# A helical minibinder against a bacterial metal-binding protein

The starting design was a 74-residue minibinder that laid its second and third helices across a largely helical surface of a metal-binding protein from the Terrabacteria group.

Target sequence: MDKLYKLIDDKGNEYLSKDKGKYGGYNGKEKIYGRLDCKSANSWIEKGYYVDKRVFFASEYDAVMAGFRPCGYCMREKYLLWKSDPIKFKESIINQNKDMEM

Starting binder sequence: SVVERAKAIFEEYAEEAKGKSPYEVAEIQHRANDAVVELLFGRASDEEIDELFEFGKALFEKVAEENEKLKAAQ

Computed backbone of the complex, before any changes:
Amino acid sequence: MDKLYKLIDDKGNEYLSKDKGKYGGYNGKEKIYGRLDCKSANSWIEKGYYVDKRVFFASEYDAVMAGFRPCGYCMREKYLLWKSDPIKFKESIINQNKDMEM
Amino acid sequence: SVVERAKAIFEEYAEEAKGKSPYEVAEIQHRANDAVVELLFGRASDEEIDELFEFGKALFEKVAEENEKLKAAQ
């Protein structure tokens, strides 16, 4: 039986997929997204601490639009930008997505 | 030094995590990692920051183990 992952779209809606997507997330008191290979998140996943809060994203755009902020461990520069100016951070992700569509 | 301060930050947050639920422990470590990044960015190499995160990770793993032992002893 294939494993299904819980993903979140750019409107914050949950859906199930066989495809894990590009980014991982923690949907708890804080909403945090990060790289799939994040050592900090993976350490807790291996211990079972993340299980109920673990979510995934098809893209960084989806994560940011759903209200998730960058992980301070694996996405240090983006975390700092988000912390200092969350509106500018979100705009940079939106503009990055428009460039990909062109 | 900024390295000694970073270790102190991890130790302070690890103390806060004692006796907490698994989700609380993970959330406290997220805050600790964030605080250390804010301290060290531009002041330490990526390698130095990674080594400090391994220090913090080991510290929080020990706290999580002790929390489980305390719960199991009841």
């Amino acid at each position: 039986m294939d494993k299904l992952y819980k993903l979140i779209d750019d409107k914050g809606n949950e859906y199930l997929s066989k495809d894990k997507g590009k980014y991982g997330g923690y949907n708890g008191k804080e909403k945090i997204y990060g790289r799939l290979d994040c050592k900090s998140a993976n350490s807790w996943i291996e211990k079972g601490y993340y299980v109920d809060k673990r979510v995934f994203f098809a893209s960084e755009y989806d994560a940011v639009m759903a209200g998730f902020r960058p992980c301070g461990y694996c996405m240090r520069e983006k975390y700092l930008l988000w912390k200092s100016d969350p509106i500018k951070f979100k705009e940079s992700i939106i503009n990055q997505n428009k460039d990909m569509e062109m | 030094s900024v390295v000694e301060r970073a270790k102190a930050i991890f130790e302070e947050y690890a103390e806060e995590a004692k006796g907490k639920s698994p989700y609380e422990v993970a959330e406290i470590q997220h805050r600790a990692n964030d605080a250390v990044v804010e301290l060290l960015f531009g002041r330490a190499s990526d390698e130095e920051i990674d080594e400090l995160f391994e220090f913090g990770k080991a510290l929080f793993e020990k706290v999580a183990e002790e929390n489980e032992k305390l719960k199991a002893a009841q």

All structures and outcomes here were computed, and none was confirmed by experiment.

The start of binder helix 2, from Pro22 to His30, covered an aromatic patch formed by target Tyr26, Trp44, Tyr49 and Tyr50, which binder Phe60 and Ala64 approached from helix 3. On the other flank, binder Val37 and Phe41 rested on target Leu80, while binder Asp46 and Asp50 formed salt bridges with target Arg76. Between these regions, binder Phe53 lay against target Tyr73.

Each round introduced binder mutations into the working design, the best so far, and was judged against it.

## The flank around target Tyr79 and Arg76

Round 1 combined Glu38Leu and Glu54Leu, and predicted binding was weaker. Binder Glu38, in helix 2, had leaned on target Tyr79 and hydrogen-bonded to it, while Glu54, in helix 3, only grazed target Lys39 and Tyr73. Leucine cannot make that hydrogen bond, but the variant could not be placed reliably on the target, so the cause stayed uncertain. The starting design was retained.

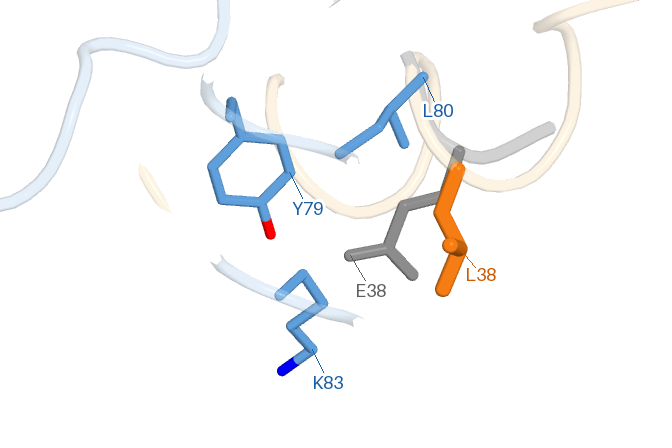
Glu38Leu near target Tyr79, Leu80 and Lys83, with the old side chain gray, the new one orange and target residues blue. These views use one predicted model apiece and draw its polar contacts as dashes; a bond that most other predictions lack is treated as absent in the text.

In round 2, Asp46Gln made computed binding go down and was dropped. The mutation removed a helix 3 charge that had paired with target Arg76. That salt bridge may have helped position the starting design, although the modelled pose was again too uncertain to interpret.

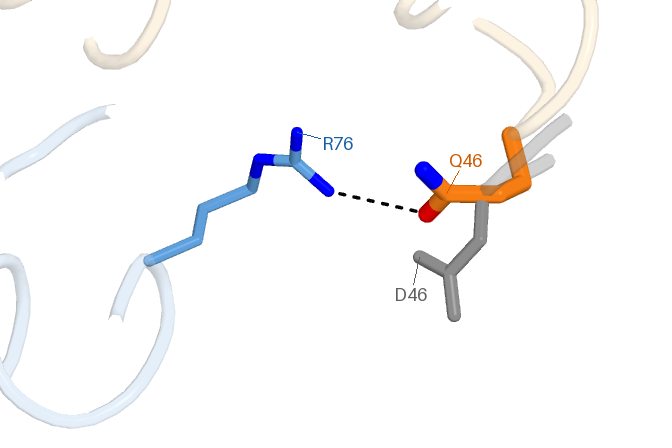
Asp46Gln beside target Arg76.

## The aromatic patch and the outer edges

Round 3 brought Ala26Ile and Glu61Leu, giving a design expected to be a much stronger binder. In helix 2, alanine had touched target Trp44 and Tyr50, whereas isoleucine also reached target Tyr26 and Tyr49. In helix 3, Leu61 settled against target Trp44, replacing a glutamate that had hydrogen-bonded to target Ser43 and lain along Lys47. Binder Tyr23 also gained contact with target Tyr50 and a hydrogen bond to the backbone of target Asp52. Fuller hydrophobic coverage of the rings probably explained the gain, though neither mutation was tested alone. Both entered the working design.

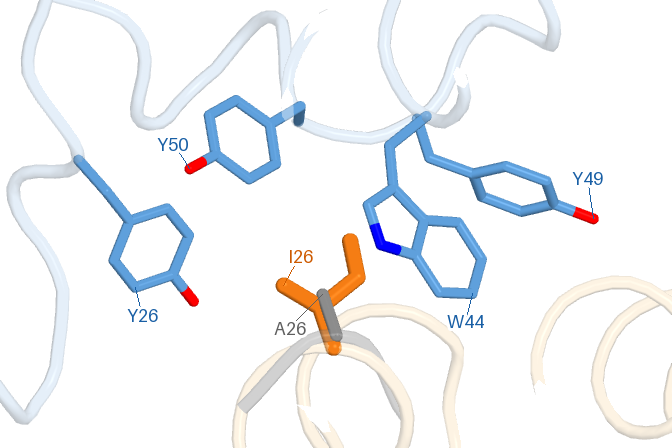
Ala26Ile among target Tyr26, Trp44, Tyr49 and Tyr50.

Round 4 tried Pro22Trp, Tyr23Phe and Phe41Val, and predicted binding weakened. At the start of helix 2, tryptophan simply took over proline's contact with target Tyr49. Binder Tyr23 had nestled among target Tyr26, Tyr50, Asp52 and Lys53, but phenylalanine lost the backbone hydrogen bond and only brushed target Tyr26. In the loop, Val41 kept target Arg76 and Leu80 but lost Glu77. The missing tyrosine hydroxyl was a plausible but unproven cause, and the set was discarded.

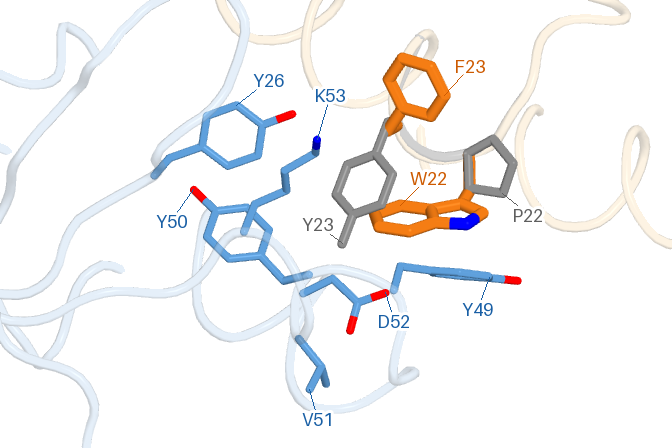
Tyr23Phe and Pro22Trp near target Tyr26, Tyr49, Tyr50, Asp52 and Lys53.

With Val25Arg, Phe41Ser and Asp50Asn, round 5 was expected to be a weaker binder. Binder position 25 lost its hold on target Trp44, and the small Ser41 scarcely reached target Leu80. Asn50 offered target Arg76 a neutral hydrogen bond in place of a salt bridge. Any of these losses could have contributed, and none of the mutations was kept.

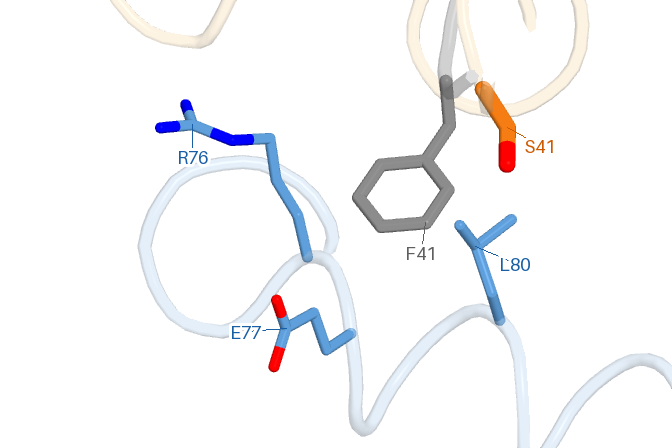
Phe41Ser near target Arg76, Glu77 and Leu80.

Round 6 introduced Glu27Ala, Glu54Tyr and Glu68Ile, and computed binding went down sharply. Binder Glu27 had hydrogen-bonded to target Tyr26 and the backbone of Lys29, and binder Glu54 by then did so to target Tyr73. Neither replacement held a lasting contact, and binder Tyr23 lost its round 3 gains. Ile68 did rest on target Tyr49, but this apparently could not offset the losses. The working design stood.

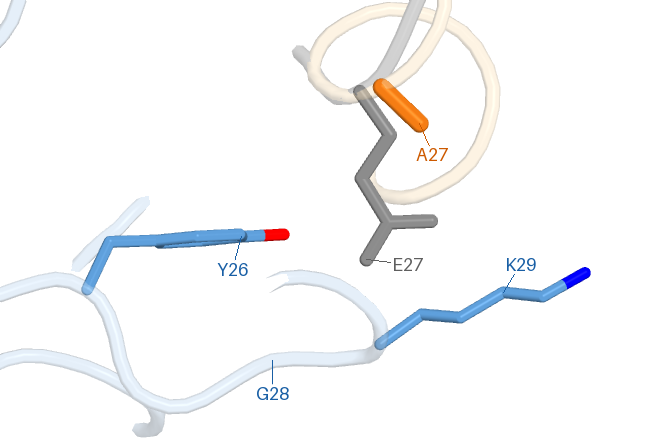
Glu27Ala near target Tyr26, Gly28 and Lys29.

## The surface around target Tyr73

Lys57Phe, in round 7, left predicted binding about the same and was not adopted. In helix 3, the lysine had lain against target Ser43, and the ring extended this contact to target Trp44. However, binder Val25 and Leu61 lost touch with that tryptophan, suggesting that one contact had merely been traded for others.

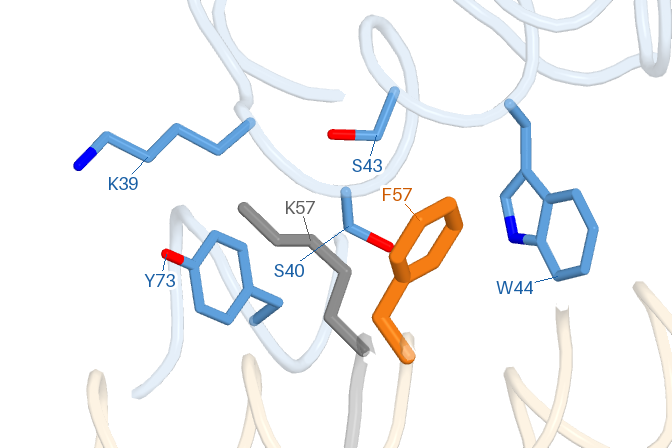
Lys57Phe near target Ser40, Ser43, Trp44 and Tyr73.

Round 8 made the single mutation Phe53Leu, and predicted binding was far stronger. Both side chains sat against target Tyr73, so the visible differences lay nearby. Binder Lys57 now met target Ser40 and Tyr73, and Leu61 reached target Ser43, although binder Glu27 lost its bond to the backbone of target Lys29. The less bulky leucine may have let helix 3 seat more snugly. It joined the working design.

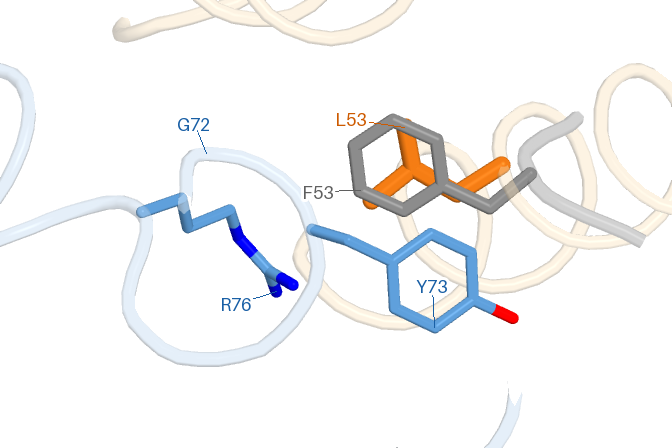
Phe53Leu near target Gly72, Tyr73 and Arg76.

In round 9, Ile49His with Lys57Tyr sent computed binding far down, and both were set aside. Binder His49 stayed against target Arg76, as isoleucine had. Tyr57 kept the lysine's partners, added target Lys39 and hydrogen-bonded to target Ser43, while binder Glu54 exchanged its bond with target Tyr73 for a salt bridge with Lys39. These contacts did not explain the drop. A polar histidine might have suited the arginine's hydrocarbon stem poorly, but it was never tested alone.

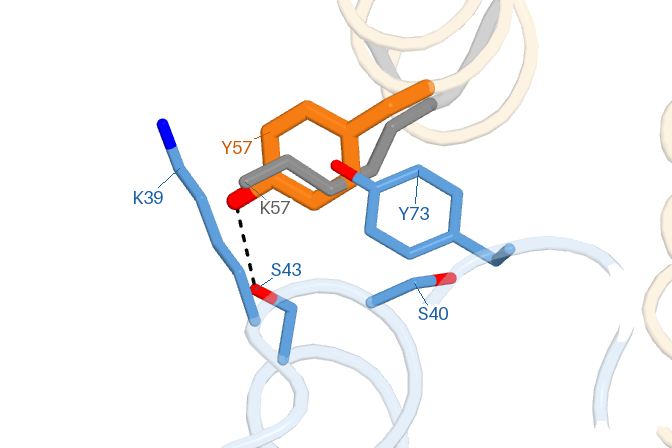
Lys57Tyr near target Lys39, Ser40, Ser43 and Tyr73.

Round 10 tested Val37His, which was expected to be a much weaker binder and was not kept. The helix 2 valine had fitted against target Arg76 and Leu80. Histidine left Leu80, moved against target Tyr79 and hydrogen-bonded to the backbone of target Gly72, while binder Glu38 lost its bond to Tyr79. The site seemed to prefer a compact hydrophobic group to a larger polar ring, even one that found a hydrogen bond.

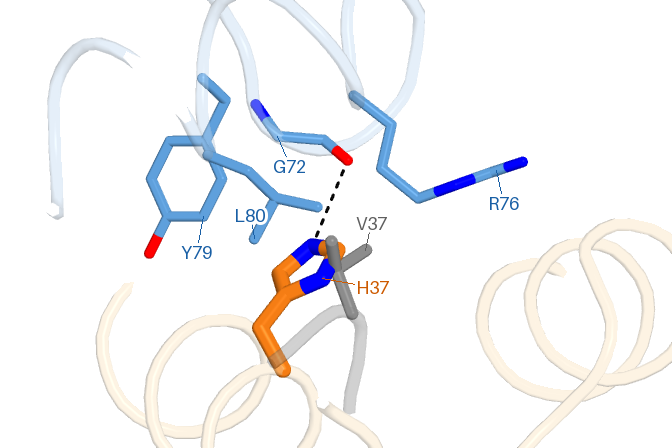
Val37His among target Gly72, Arg76, Tyr79 and Leu80.

## Target Trp44 and the polar contacts

Predicted binding hardly moved with Gln29His in round 11. Like the helix 2 glutamine, histidine lay against target Trp44 and hydrogen-bonded to it, but it lacked the bond to target Ser40. That bond therefore appeared dispensable. Glutamine stayed in the working design.

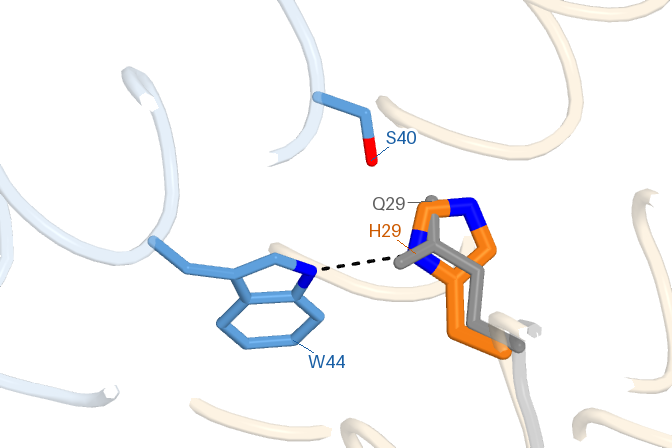
Gln29His beside target Ser40 and Trp44.

Round 12 paired Phe60Gln with Glu65Asp, and computed binding went down. Binder Gln60 still touched target Trp44, and Asp65 formed a salt bridge with target Lys47, where glutamate had had no regular partner. Replacing an aromatic neighbor of the tryptophan with a polar amide may have cost more than the bridge returned. Neither mutation was carried forward.

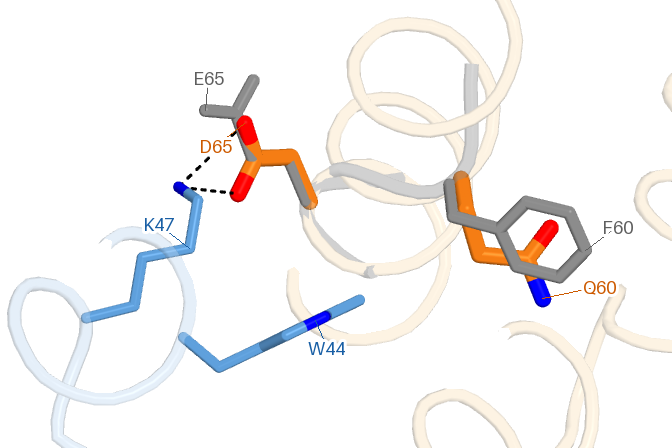
Phe60Gln and Glu65Asp near target Trp44 and Lys47.

Round 13 combined Gln29His, Asp46Gln and Leu52Val, with essentially no change in predicted binding. Binder His29 behaved as before, position 52 stayed clear of the target, and Gln46 hydrogen-bonded to target Arg76 in place of the salt bridge. Asp46Gln had lowered predicted binding in round 2, so perhaps the improved packing now made that charge less necessary, or the accompanying mutations compensated. The working design was unchanged.

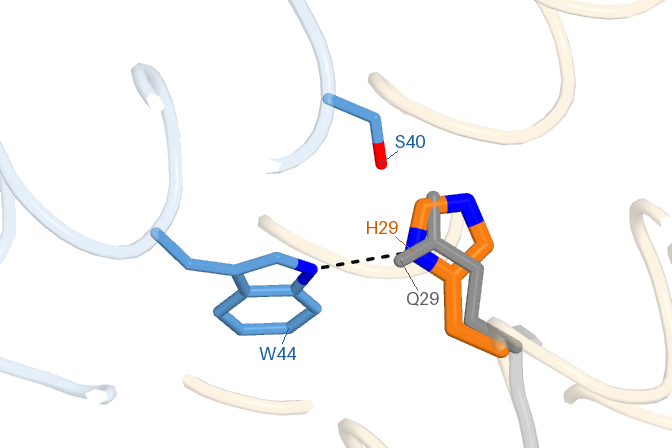
Gln29His next to target Ser40 and Trp44.

Glu38Ala, Glu54Gly and Glu68Lys made up round 14, for which predicted binding was weaker. Alanine gave up binder Glu38's hydrogen bond and packing with target Tyr79, along with its salt bridge to target Lys83. Gly54 lost the bond to target Tyr73, and glycine also tends to destabilize helices. Lys68, like the glutamate, only skimmed target Tyr49. The lost polar contacts were a likely cause, and all three glutamates were retained.

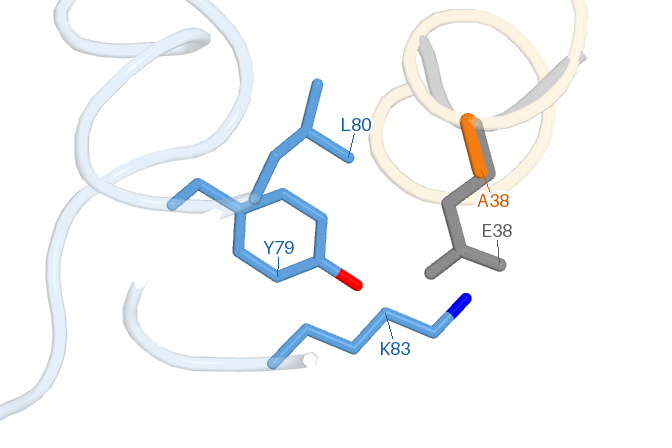
Glu38Ala near target Tyr79, Leu80 and Lys83.

## Helix 3 opposite target Ser40 and Tyr73

In round 15, Lys57Ile was expected to bind about as well as the working design and was not taken up. Isoleucine preserved the contacts with target Ser40 and Tyr73 and added Lys39, while binder Glu54 switched from target Tyr73 to Lys39. As with phenylalanine, a more hydrophobic side chain here brought no evident advantage.

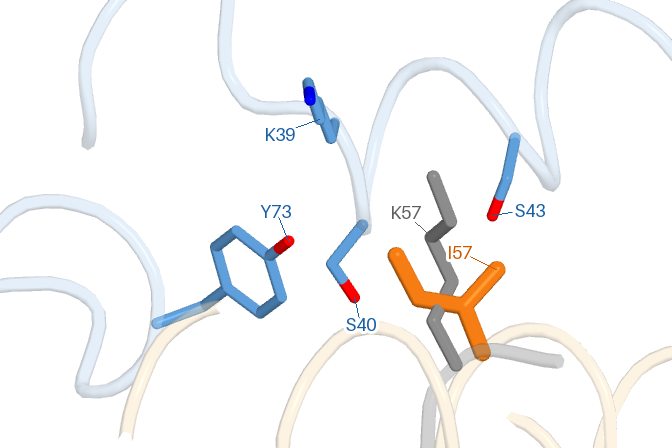
Lys57Ile near target Lys39, Ser40, Ser43 and Tyr73.

Round 16 tried Leu53Val, and computed binding went down steeply. Valine still touched target Tyr73, but binder Val37 lost target Leu80, and binder Gln29 and Glu54 lost their bonds to target Ser40 and Tyr73. Together with round 8, this suggested a narrow preference, with phenylalanine too bulky and valine too short or awkwardly branched. Leucine remained.

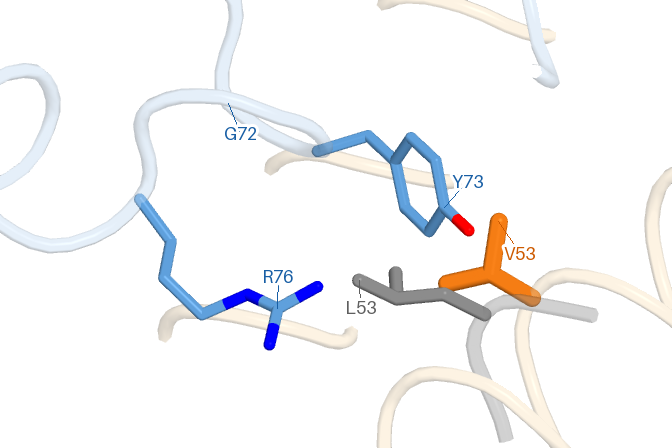
Leu53Val near target Gly72, Tyr73 and Arg76.

Round 17 combined Glu27Asp, Phe41Tyr and Lys57Arg, and predicted binding was stronger. Binder Asp27 kept the hydrogen bond to target Tyr26 and the contact with Lys29, while Tyr41 stayed on target Leu80 but left Glu77. Arg57 spanned target Lys39, Ser40 and Tyr73 and hydrogen-bonded to Ser43. Binder Glu68 also gained a salt bridge with target Lys47 and a hydrogen bond to Tyr49. This wider polar network may have helped, but Tyr57 had reached the same partners in round 9, so arginine could not be credited alone. All three mutations were kept.

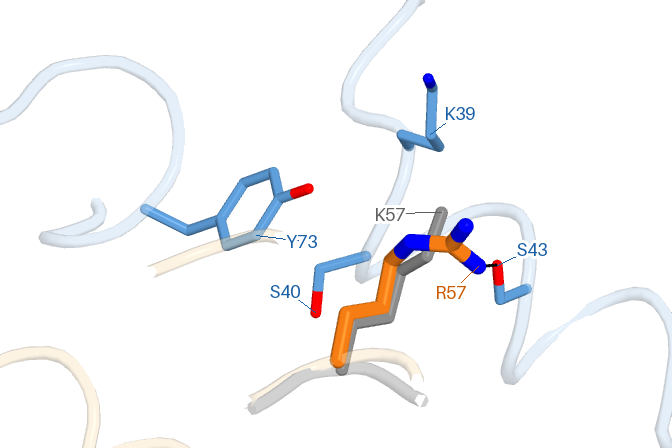
Lys57Arg near target Lys39, Ser40, Ser43 and Tyr73.

## What the target wants from a binder

The round 17 design was the best overall, carrying Ala26Ile, Glu27Asp, Phe41Tyr, Phe53Leu, Lys57Arg and Glu61Leu. Its interface was modelled with confidence, and it was expected to be a much stronger binder than the starting design.

Final binder sequence: SVVERAKAIFEEYAEEAKGKSPYEVIDIQHRANDAVVELLYGRASDEEIDELLEFGRALFLKVAEENEKLKAAQ

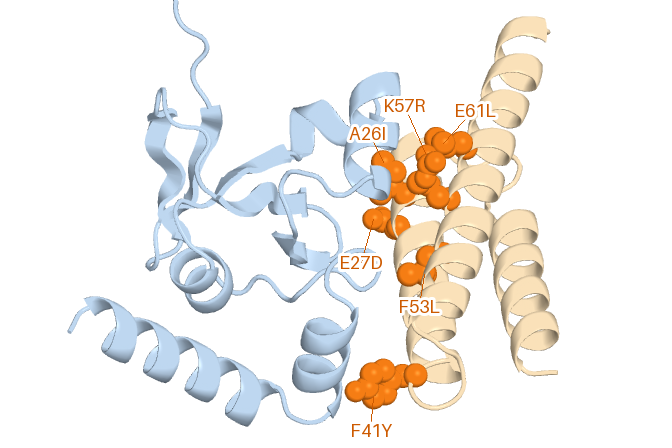
The final complex, with the target pale blue, the binder pale orange and side chains that differ from the start as orange spheres.

The predictions favored hydrophobic coverage of target Trp44 and its neighboring tyrosines, supplied by binder Ile26 and Leu61 alongside Val25 and Phe60. The clearest single-position preferences were leucine at binder position 53, against target Tyr73, and compact valine at 37, against target Arg76 and Leu80.

Around this core, the favored designs kept binder Tyr23 bonded to target Asp52, an acid at 27 for target Tyr26, Glu38 for target Tyr79, and an aromatic ring at 41 for target Leu80. Binder Ile49 and the aspartates at 46 and 50 held target Arg76. Most of this evidence came from grouped mutations and was less certain. Binder position 29 accepted glutamine or histidine, and 57 tolerated several side chains, with arginine in the best design.

The predictions argued against phenylalanine or valine at binder position 53 and histidine at 37, and more tentatively against making hydrophobic contacts polar or stripping hydrogen-bonding groups from the rim. Added contacts helped the predictions inconsistently, so each mutation was best judged by how it also affected its neighbors.